Student: The target is an arsenate reductase of the glutaredoxin family, from Flavobacteriales, and its sequence, perhaps one domain of the protein, is: MIQIYHNPKCSKSRCALEHLKNTDKEYEVIDYLKKGVTTDELKSLLNKLQMQPIDLVRTKEAIWKELYQGKTLTDEEVIAAMVAHPQLIQRPIVVEGDKARIER
The starting binder is an antibody Fv, heavy variable domain then light, each numbered straight along its own chain: VH: QVQLVQSGAEVKKPGSSVKVSCKASGYTEDIPYINWVRQAPGQGLEWMGRVDPDDGGTDYAEKFKKRVTITADKSTSTAYMELSSLRSEDTAVYYCARFARGPYYGDYWGQGTLVTVSS VL: EIVLTQSPDFQSVTPKEKVTITCSANSAVFFIYWYQQKPDQSPKLWVHGNTNLESGVPSRFSGSGSGTDFTLTINSLEAEDAATYYCHHTWNGGSTFGGGTKVEIK

Backbone model:
């Protein structure tokens, strides 16, 4: 089972979903902006991606600049920021078993 | 693919300034931070600061923030590090670098620029 | 501000013996990275995400640790492993390196 963390307003996310539709593999679409993500879910994603928390953040987002720019955050606080504001999470994320990737 | 090419070695007098350039080739649309790291002879690596080439945003190490200015020119894909009020202790190799960021950005370092500060 | 403290600063080790390098952070971090640097060269990423060897890194190297305490181990030192090793971390406001550990062949 493949999971795609999908944002329908993002062209790269739409492209990644179209590629999955053209495969024989089963997949699940996760609307993370509506559903949200838990801390444990996000930590699992970071381990599968092999990315530091700050590397998963879309730091160009207005809400990041408004709330967090200029502050020194621990990794746990960066994770909490993405949990509180899912739009900060890089997308799309494709999860297959123990591995994950961000489609570019 | 991605290469960081730095300007050549410089010899400077105490009290002057130096500006080192770092030109990147092979940039993608999502350009990560360009970092500056120095290494004095026989010493360790010191992170100095970084710039986001997209919006010019910077972060500086506390040790350097009163004397360092890091900028980027998006149109030429070039970052600059300027260190003012030079002292003999500033003699070092200065590197620009893009640090690894998961599987999407490899780890890339410039060749280093030797700056020698002597009277 | 995150501070990484490496130990020891220097080791002179007999070939085939084990090398252990530690890196301690002043607060918990999710991942650290290890770099290898040889004289007159730029640093090379050696281990990412605490434990994952970069391509071409010999299996005698291993990384371990979590939270505040991390270790790089060379289980049987070869001559080509003589280098200085740095731990590294990036957070939202900056980046930092440990002080380095120089490893020499005795």
């Amino acid at each position: 089972m493949i999971q795609i963390y999908h944002n329908p307003k993002c062209s790269k996310s739409r492209c990644a979903l179209e590629h999955l539709k053209n495969t024989d593999k089963e997949y699940e679409v996760i609307d993370y902006l509506k559903k949200g993500v838990t801390t444990d879910e996000l930590k699992s994603l970071l381990n599968k991606l092999q990315m530091q928390p700050i590397d998963l953040v879309r730091t160009k987002e207005a809400i990041w600049k408004e709330l967090y720019q200029g502050k020194t955050l621990t990794d746990e606080e960066v994770i909490a920021a993405m949990v509180a504001h899912p739009q900060l999470i890089q997308r799309p994320i494709v999860v297959e078993g123990d591995k994950a990737r961000i489609e570019r | 693919q991605v290469q960081l090419v730095q300007s050549g070695a410089e010899v400077k007098k105490p009290g002057s300034s130096v500006k080192v350039s770092c030109k990147a080739s092979g940039y993608t649309e999502d350009i990560p931070y360009i970092n500056w790291v120095r290494q004095a002879p026989g010493q360790g690596l010191e992170w100095m600061g970084r710039v986001d080439p997209d919006d010019g945003g910077t972060d500086y190490a506390e040790k350097f923030k009163k004397r360092v200015t890091i900028t980027a020119d998006k149109s030429t894909s070039t970052a600059y590090m300027e260190l003012s009020s030079l002292r003999s202790e500033d003699t070092a190799v200065y590197y620009c670098a893009r640090f690894a960021r998961g599987p999407y950005y490899g780890d890339y370092w410039g060749q280093g620029t030797l700056v020698t500060v002597s009277s | 501000e995150i501070v990484l403290t490496q130990s020891p600063d220097f080791q002179s080790v007999t070939p085939k013996e084990k090398v252990t390098i530690t890196c301690s952070a002043n607060s918990a971090v999710f991942f650290i990275y290890w770099y290898q640097q040889k004289p007159d060269q730029s640093p090379k990423l050696w281990v990412h995400g605490n434990t994952n060897l970069e391509s071409g890194v010999p299996s005698r190297f291993s990384g371990s640790g979590s939270g505040t305490d991390f270790t790089l181990t060379i289980n049987s030192l070869e001559a080509e492993d003589a280098a200085t090793y740095y731990c590294h971390h990036t957070w939202n406001g900056g980046s930092t390196f440990g002080g380095g550990t120089k490893v020499e062949i005795k």
Where does this antibody sit on the target?

Tutor: On a surface built from helices and loops, with one strand residue, I102, at its edge. The heavy chain brings acidic residues to a basic patch: D52 and D54 pair with target K60, and D30 with target R104. Heavy Y104 lies against target R101 and I102. The light chain covers the rest. F30 sits in a mostly greasy pocket lined by target L46, P53 and I79, F31 and Y33 meet the loop Q50-M51-Q52, and N92 reaches the loop around K71 and L73.

Student: How firmly is any of this known?

Tutor: Nobody has measured binding here; the structures and the effects of every substitution are computed by a structure prediction model. Whether any of these designs really binds is unknown.

Student: Take the first design, light F31M plus N92S. F31, in CDR-L1, packs on target Q50, M51 and Q52. N92, in CDR-L3, packs on I54, W64 and L73, and its side chain hydrogen-bonds to the backbone of K71 and L73. What happens?

Tutor: The pair is predicted to be advantageous, so it becomes the incumbent. M31 covers the same three residues as F31 did. S92 keeps both hydrogen bonds but packs only on L73. Perhaps the smaller polar side chain is enough at 92, but the two changes came together, so neither earns the credit alone.

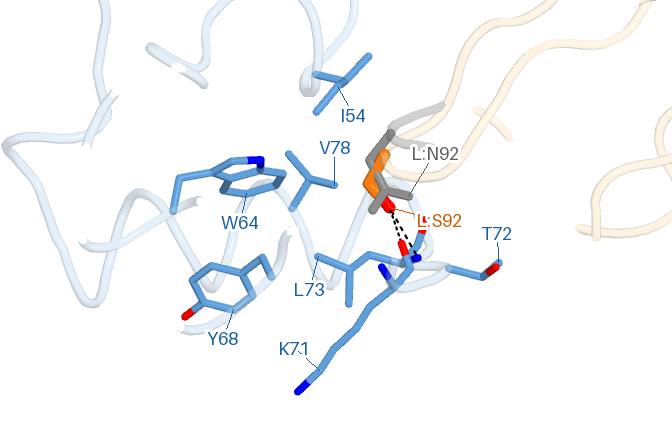
Light N92S in close-up, old side chain gray and new one orange, with target residues including I54, W64, K71 and L73 in blue. These views use one predicted model apiece and draw its polar contacts as dashes; the text counts only contacts that most of the models share.

Student: Next, light S92I plus G93E, neighbours in CDR-L3. S92 holds the backbone of target K71 and L73, while G93 only grazes K71.

Tutor: This design is expected to hurt badly, and the incumbent stays. I92 regains packing on I54, W64 and L73 but loses both hydrogen bonds, as a side chain with no polar group must. E93 bonds to T72 and packs on it. The lost polar contacts may matter, though the pair can't be untangled.

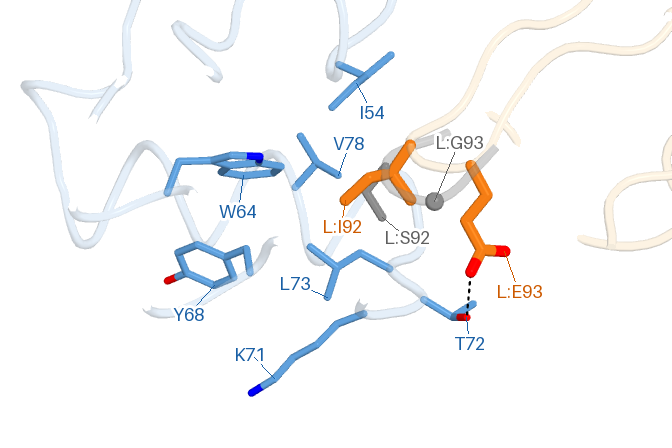
Light S92I and G93E in close-up, with target residues including I54, W64, K71, T72 and L73.

Student: Heavy Y105T, then. Y105, in CDR-H3, makes only light contact with target Q90 and R104.

Tutor: Tolerated, by the prediction: no real change, so the incumbent is kept. T105 still brushes R104. A residue that contributed little probably leaves little to lose.

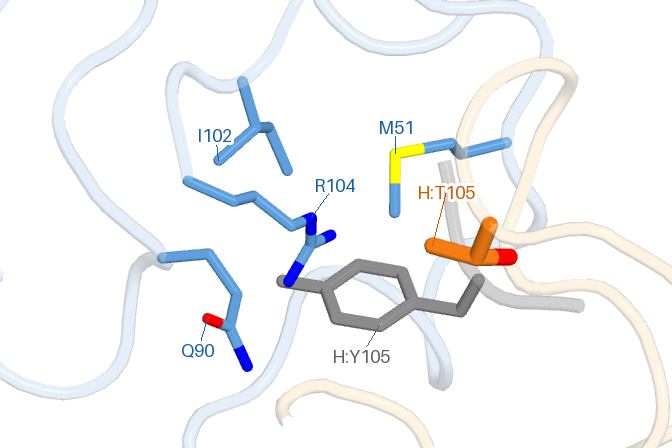
Heavy Y105T in close-up, with target residues M51, Q90, I102 and R104.

Student: Light G93Y puts a large aromatic where glycine lightly touches target K71.

Tutor: It is also predicted to be tolerated, with no clear gain, and isn't carried forward. Y93 hydrogen-bonds to W64 and packs on W64, Q69 and G70. Elsewhere, heavy Y104 gives up its packing on L49. The contacts don't say why so much new surface brings no benefit.

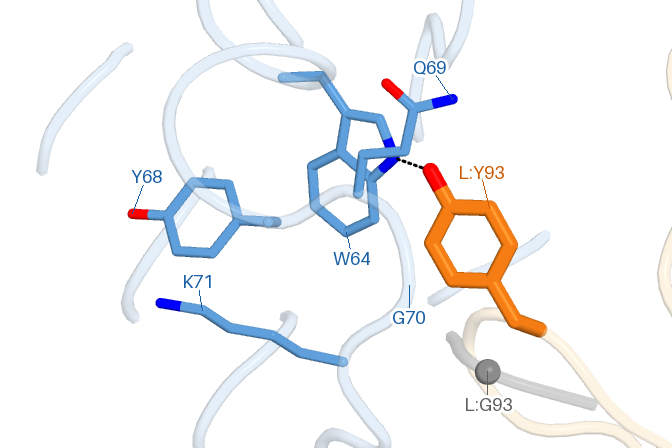
Light G93Y in close-up, with target residues W64, Y68, Q69, G70 and K71.

Student: What about heavy D52Y? D52, in CDR-H2, forms a salt bridge with target K60.

Tutor: Strongly damaging, according to the model, so D52 remains. Y52 can't be placed with confidence, so no new contact can be claimed. The likely reason is charge: tyrosine can't replace an acid facing a lysine.

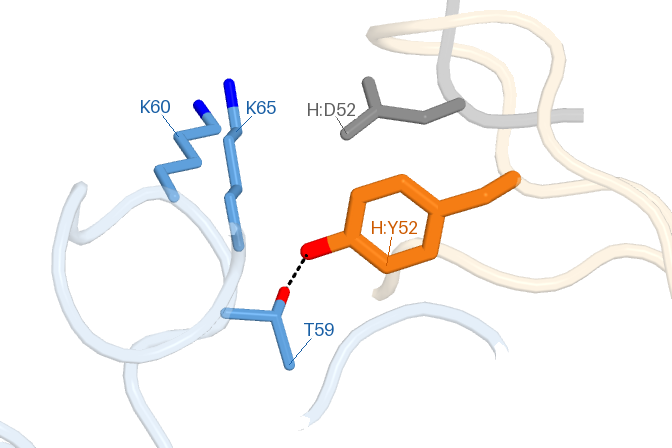
Heavy D52Y in close-up, with target residues T59, K60 and K65.

Student: Heavy Y104G removes a whole side chain from CDR-H3. Y104 packs on target L49, M51, R101 and I102, hydrogen-bonds to the backbone of L49 and A100, and uses its own backbone to bond with R104. What is the effect?

Tutor: A large predicted advantage, and a new incumbent. G104 keeps only the backbone bond to target R104. Light N50 and T51 gain backbone hydrogen bonds to Q50, while light N52 loses its bond there. The contacts don't really explain the size of the gain; the tyrosine may have been crowding its surroundings, but that is a guess.

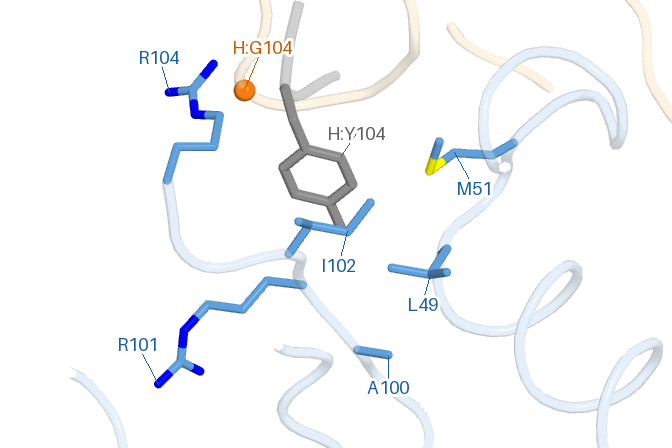
Heavy Y104G in close-up, with target residues L49, M51, A100, R101, I102 and R104.

Student: On that background, heavy E29Y comes with light W91F. E29, in CDR-H1, sits loosely near target R104, and W91, in CDR-L3, near I54, T72 and L73.

Tutor: Together they are predicted to be damaging, and the incumbent stands. Y29 has no steady contact, and F91 packs on T72. Heavy R101 also loses its bond to the backbone of V57, and light Y33 its bond to D55. Losing an acid near an arginine may contribute, but the blame can't be divided.

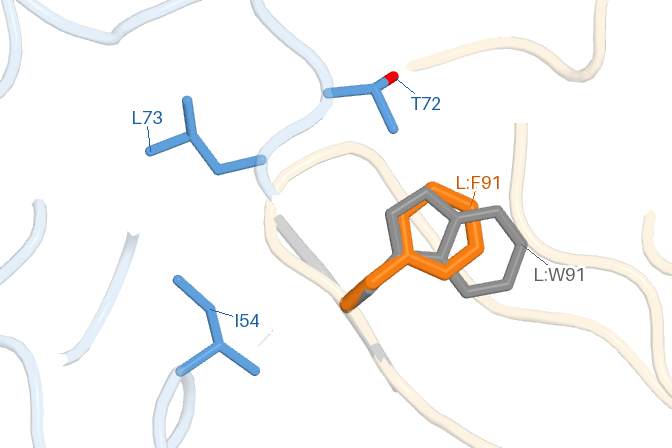
Light W91F in close-up, with target residues I54, T72 and L73.

Student: Light F30L plus T90G? F30 packs on target K43, L46, N47, P53, D75 and I79, with a backbone bond to D75. T90, in CDR-L3, packs on I54 and has a backbone bond to Q52.

Tutor: The model expects this to hurt a great deal, so both residues stay. L30 reaches only L46 and P53, and G90 loses the packing on I54, though both backbone bonds survive. Smaller side chains probably fill this region less well; which one costs more is unresolved.

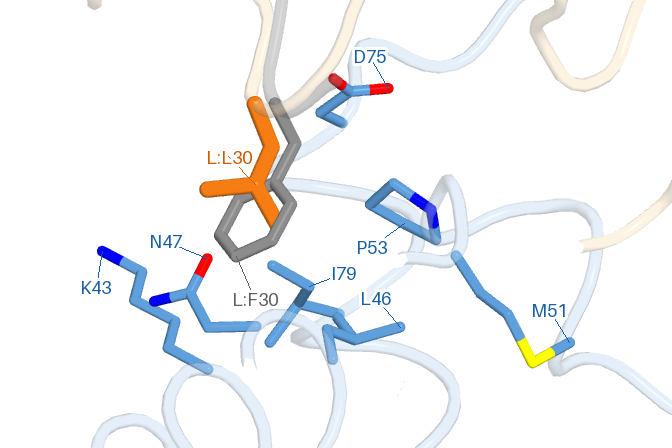
Light F30L in close-up, with target residues K43, L46, N47, M51, P53, D75 and I79.

Student: Heavy P32A plus D52S returns to the basic patch. P32, in CDR-H1, lightly touches target K60, and D52 has its salt bridge there.

Tutor: Another heavily damaging prediction, and no change of incumbent. Neither A32 nor S52 keeps a steady contact. Serine is polar but uncharged, so the lost salt bridge is the plausible culprit, in line with D52Y, although P32A may share the blame.

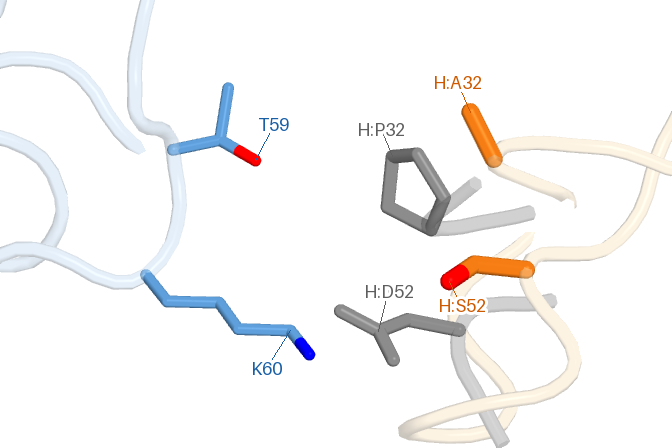
Heavy P32A and D52S in close-up, with target residues T59 and K60.

Student: Heavy P32Q plus light Y33G? P32 is as before, and Y33, in CDR-L1, packs on target Q52 and hydrogen-bonds to its backbone and to D55.

Tutor: It is predicted to be damaging, less severely than the last, and is set aside. Q32 lightly meets D55 and T59, while G33 has no steady contact. Glycine has no side chain with which to replace what Y33 did, a likely part of the cost, but P32Q is mixed in.

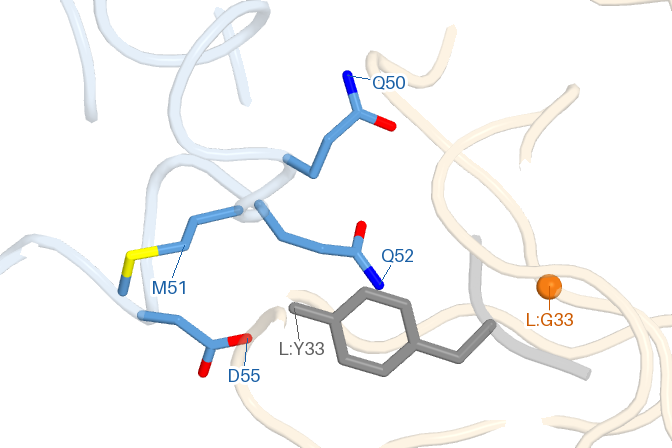
Light Y33G in close-up, with target residues Q50, M51, Q52 and D55.

Student: Light M31F restores the starting residue at a position where methionine now packs on target Q50, M51 and Q52.

Tutor: In this background the reversal is expected to hurt severely, so M31 stays. F31 keeps those contacts and adds L46, yet light Y33 loses its bond to D55 and N50 its backbone bond to Q50. Perhaps the bulkier, rigid ring disturbs its neighbours.

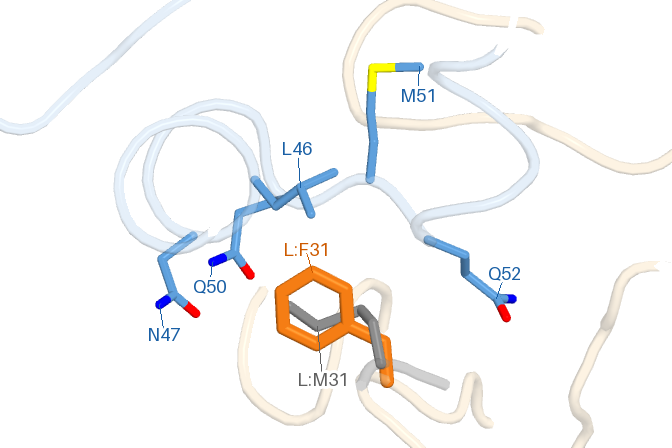
Light M31F in close-up, with target residues L46, N47, Q50, M51 and Q52.

Student: Light G93N is a single change at a glycine that has no steady contact in the incumbent.

Tutor: This one is predicted to be advantageous and becomes the incumbent. N93 hydrogen-bonds to the backbone of target G70 and to T72, and packs on G70, K71 and T72. A modest polar side chain seems to suit this polar loop.

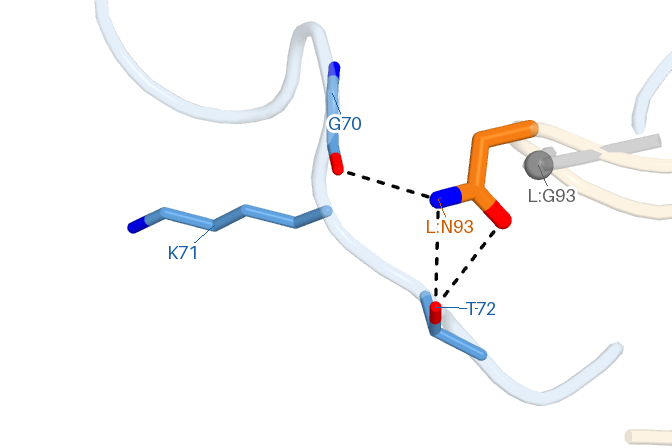
Light G93N in close-up, with target residues G70, K71 and T72.

Student: Light M31V tries a shorter, branched side chain in place of the methionine on Q50, M51 and Q52.

Tutor: Severely damaging, by the prediction, so methionine remains. V31 touches the same residues, but light Y33 loses its bonds to the Q52 backbone and to D55. Valine's smaller size may leave the site less well filled.

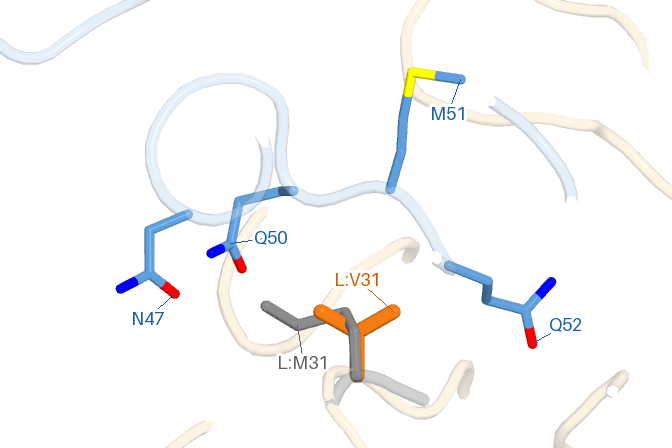
Light M31V in close-up, with target residues N47, Q50, M51 and Q52.

Student: Now light T51I plus N93D. T51, in CDR-L2, packs on target Q50 and bonds to it through both backbone and side chain. N93 holds G70 and T72.

Tutor: The pair is expected to hurt, and isn't adopted. I51 still packs on Q50 but loses both hydrogen bonds. D93 keeps T72 and lets go of G70 and K71. Lost polar contacts fit the result, without showing which substitution matters more.

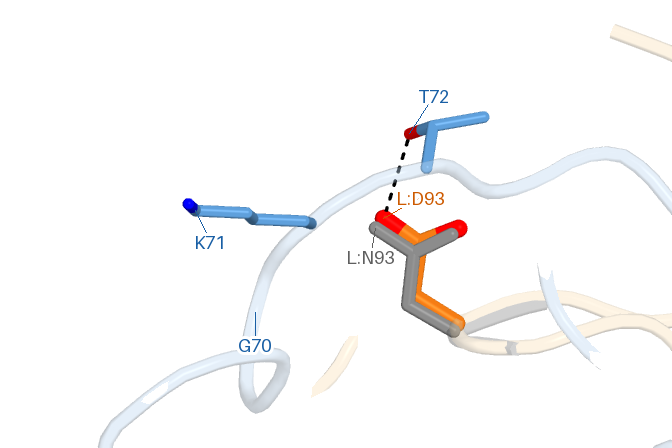
Light N93D in close-up, with target residues G70, K71 and T72.

Student: Heavy P103M, in CDR-H3, replaces a proline that packs on target M51.

Tutor: The model calls it damaging, and the incumbent keeps its proline. M103 packs on Q90 instead, and heavy R101 loses its bond to the V57 backbone. A longer, more flexible side chain may settle less well here.

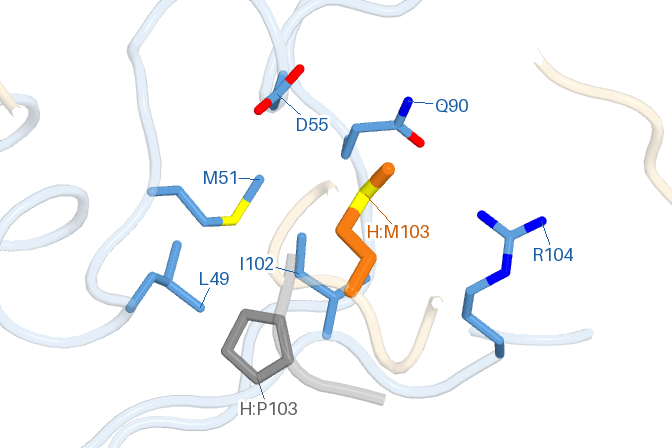
Heavy P103M in close-up, with target residues L49, M51, D55, Q90, I102 and R104.

Student: Heavy D54Y? D54, in CDR-H2, is the other acid paired with target K60.

Tutor: Predicted to be strongly damaging, so the acid stays. Y54 does pack on K60, but contact without a negative charge is probably a poor exchange beside a lysine.

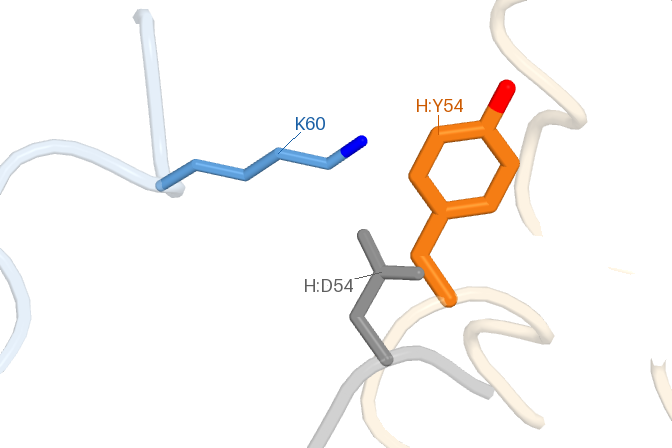
Heavy D54Y in close-up, with target residue K60.

Student: Light N93F swaps the asparagine that bonds to G70 and T72 for a large hydrophobic ring.

Tutor: That is expected to hurt badly, and N93 is retained. F93 packs on W64, Y68, Q69 and K71 but can't form the hydrogen bonds. Those probably outweigh the extra greasy contact.

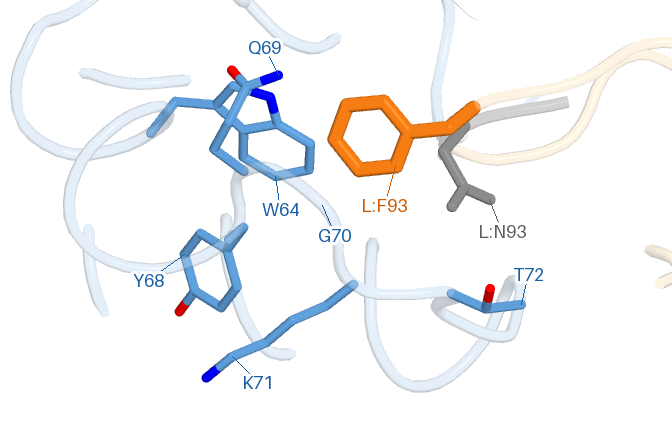
Light N93F in close-up, with target residues W64, Y68, Q69, G70, K71 and T72.

Student: And light H89K plus T90H, both in CDR-L3? H89 hydrogen-bonds to target Q52; T90 packs on I54 and has a backbone bond to Q52.

Tutor: Tolerated as a pair, with no predicted change worth carrying forward. K89 keeps Q52 and adds a salt bridge with D75. H90 keeps its backbone bond and gains one to D55, but leaves I54. Light N52 also loses its bond to the L49 backbone, so gains and losses may roughly cancel.

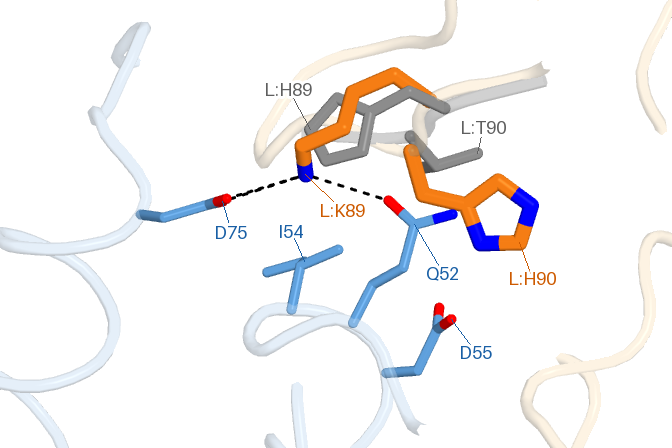
Light H89K and T90H in close-up, with target residues Q52, I54, D55 and D75.

Student: Which design stands at the end?

Tutor: The one carrying heavy Y104G with light F31M, N92S and G93N, predicted to be far better than the start. Its sequence is: VH: QVQLVQSGAEVKKPGSSVKVSCKASGYTEDIPYINWVRQAPGQGLEWMGRVDPDDGGTDYAEKFKKRVTITADKSTSTAYMELSSLRSEDTAVYYCARFARGPGYGDYWGQGTLVTVSS VL: EIVLTQSPDFQSVTPKEKVTITCSANSAVFMIYWYQQKPDQSPKLWVHGNTNLESGVPSRFSGSGSGTDFTLTINSLEAEDAATYYCHHTWSNGSTFGGGTKVEIK

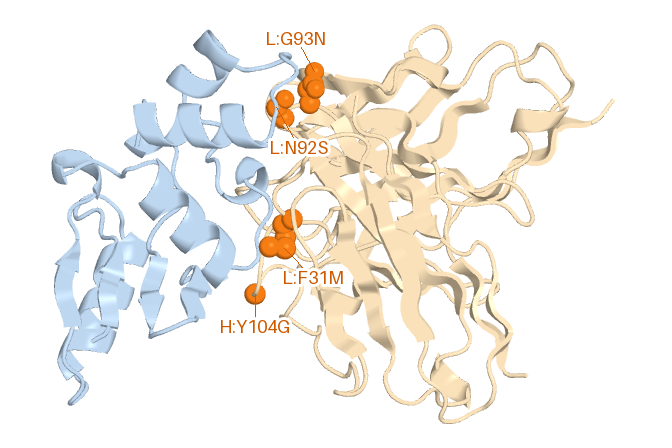
The whole final complex, target pale blue and binder pale orange, with the side chains that differ from the start as orange spheres.

Student: So what does this target want from a binder?

Tutor: The predictions favor acids on the heavy chain against the basic patch. D52 and D54 should stay acidic for K60; tyrosine hurts badly at either, and serine at 52 did too, alongside P32A. D55 pairs with K65 but was never varied. In CDR-H3, glycine is favored at 104 and proline over methionine at 103, while 105 accepts threonine.

On the light chain, position 31 favors methionine over both phenylalanine and valine. Position 93 favors asparagine: tyrosine was merely neutral in place of glycine, phenylalanine is costly in place of asparagine, and the acids failed only in company with other changes. A small polar residue at 92 looks sensible, as do F30 in its pocket, Y33 beside Q52 and D55, and T51 on Q50, but those rest on paired substitutions.

Student: And what should a designer avoid?

Tutor: Trading a charge or a hydrogen bond for greasy surface, and judging a design by how much it touches. Y104G gives up many contacts and is still predicted to be a large improvement.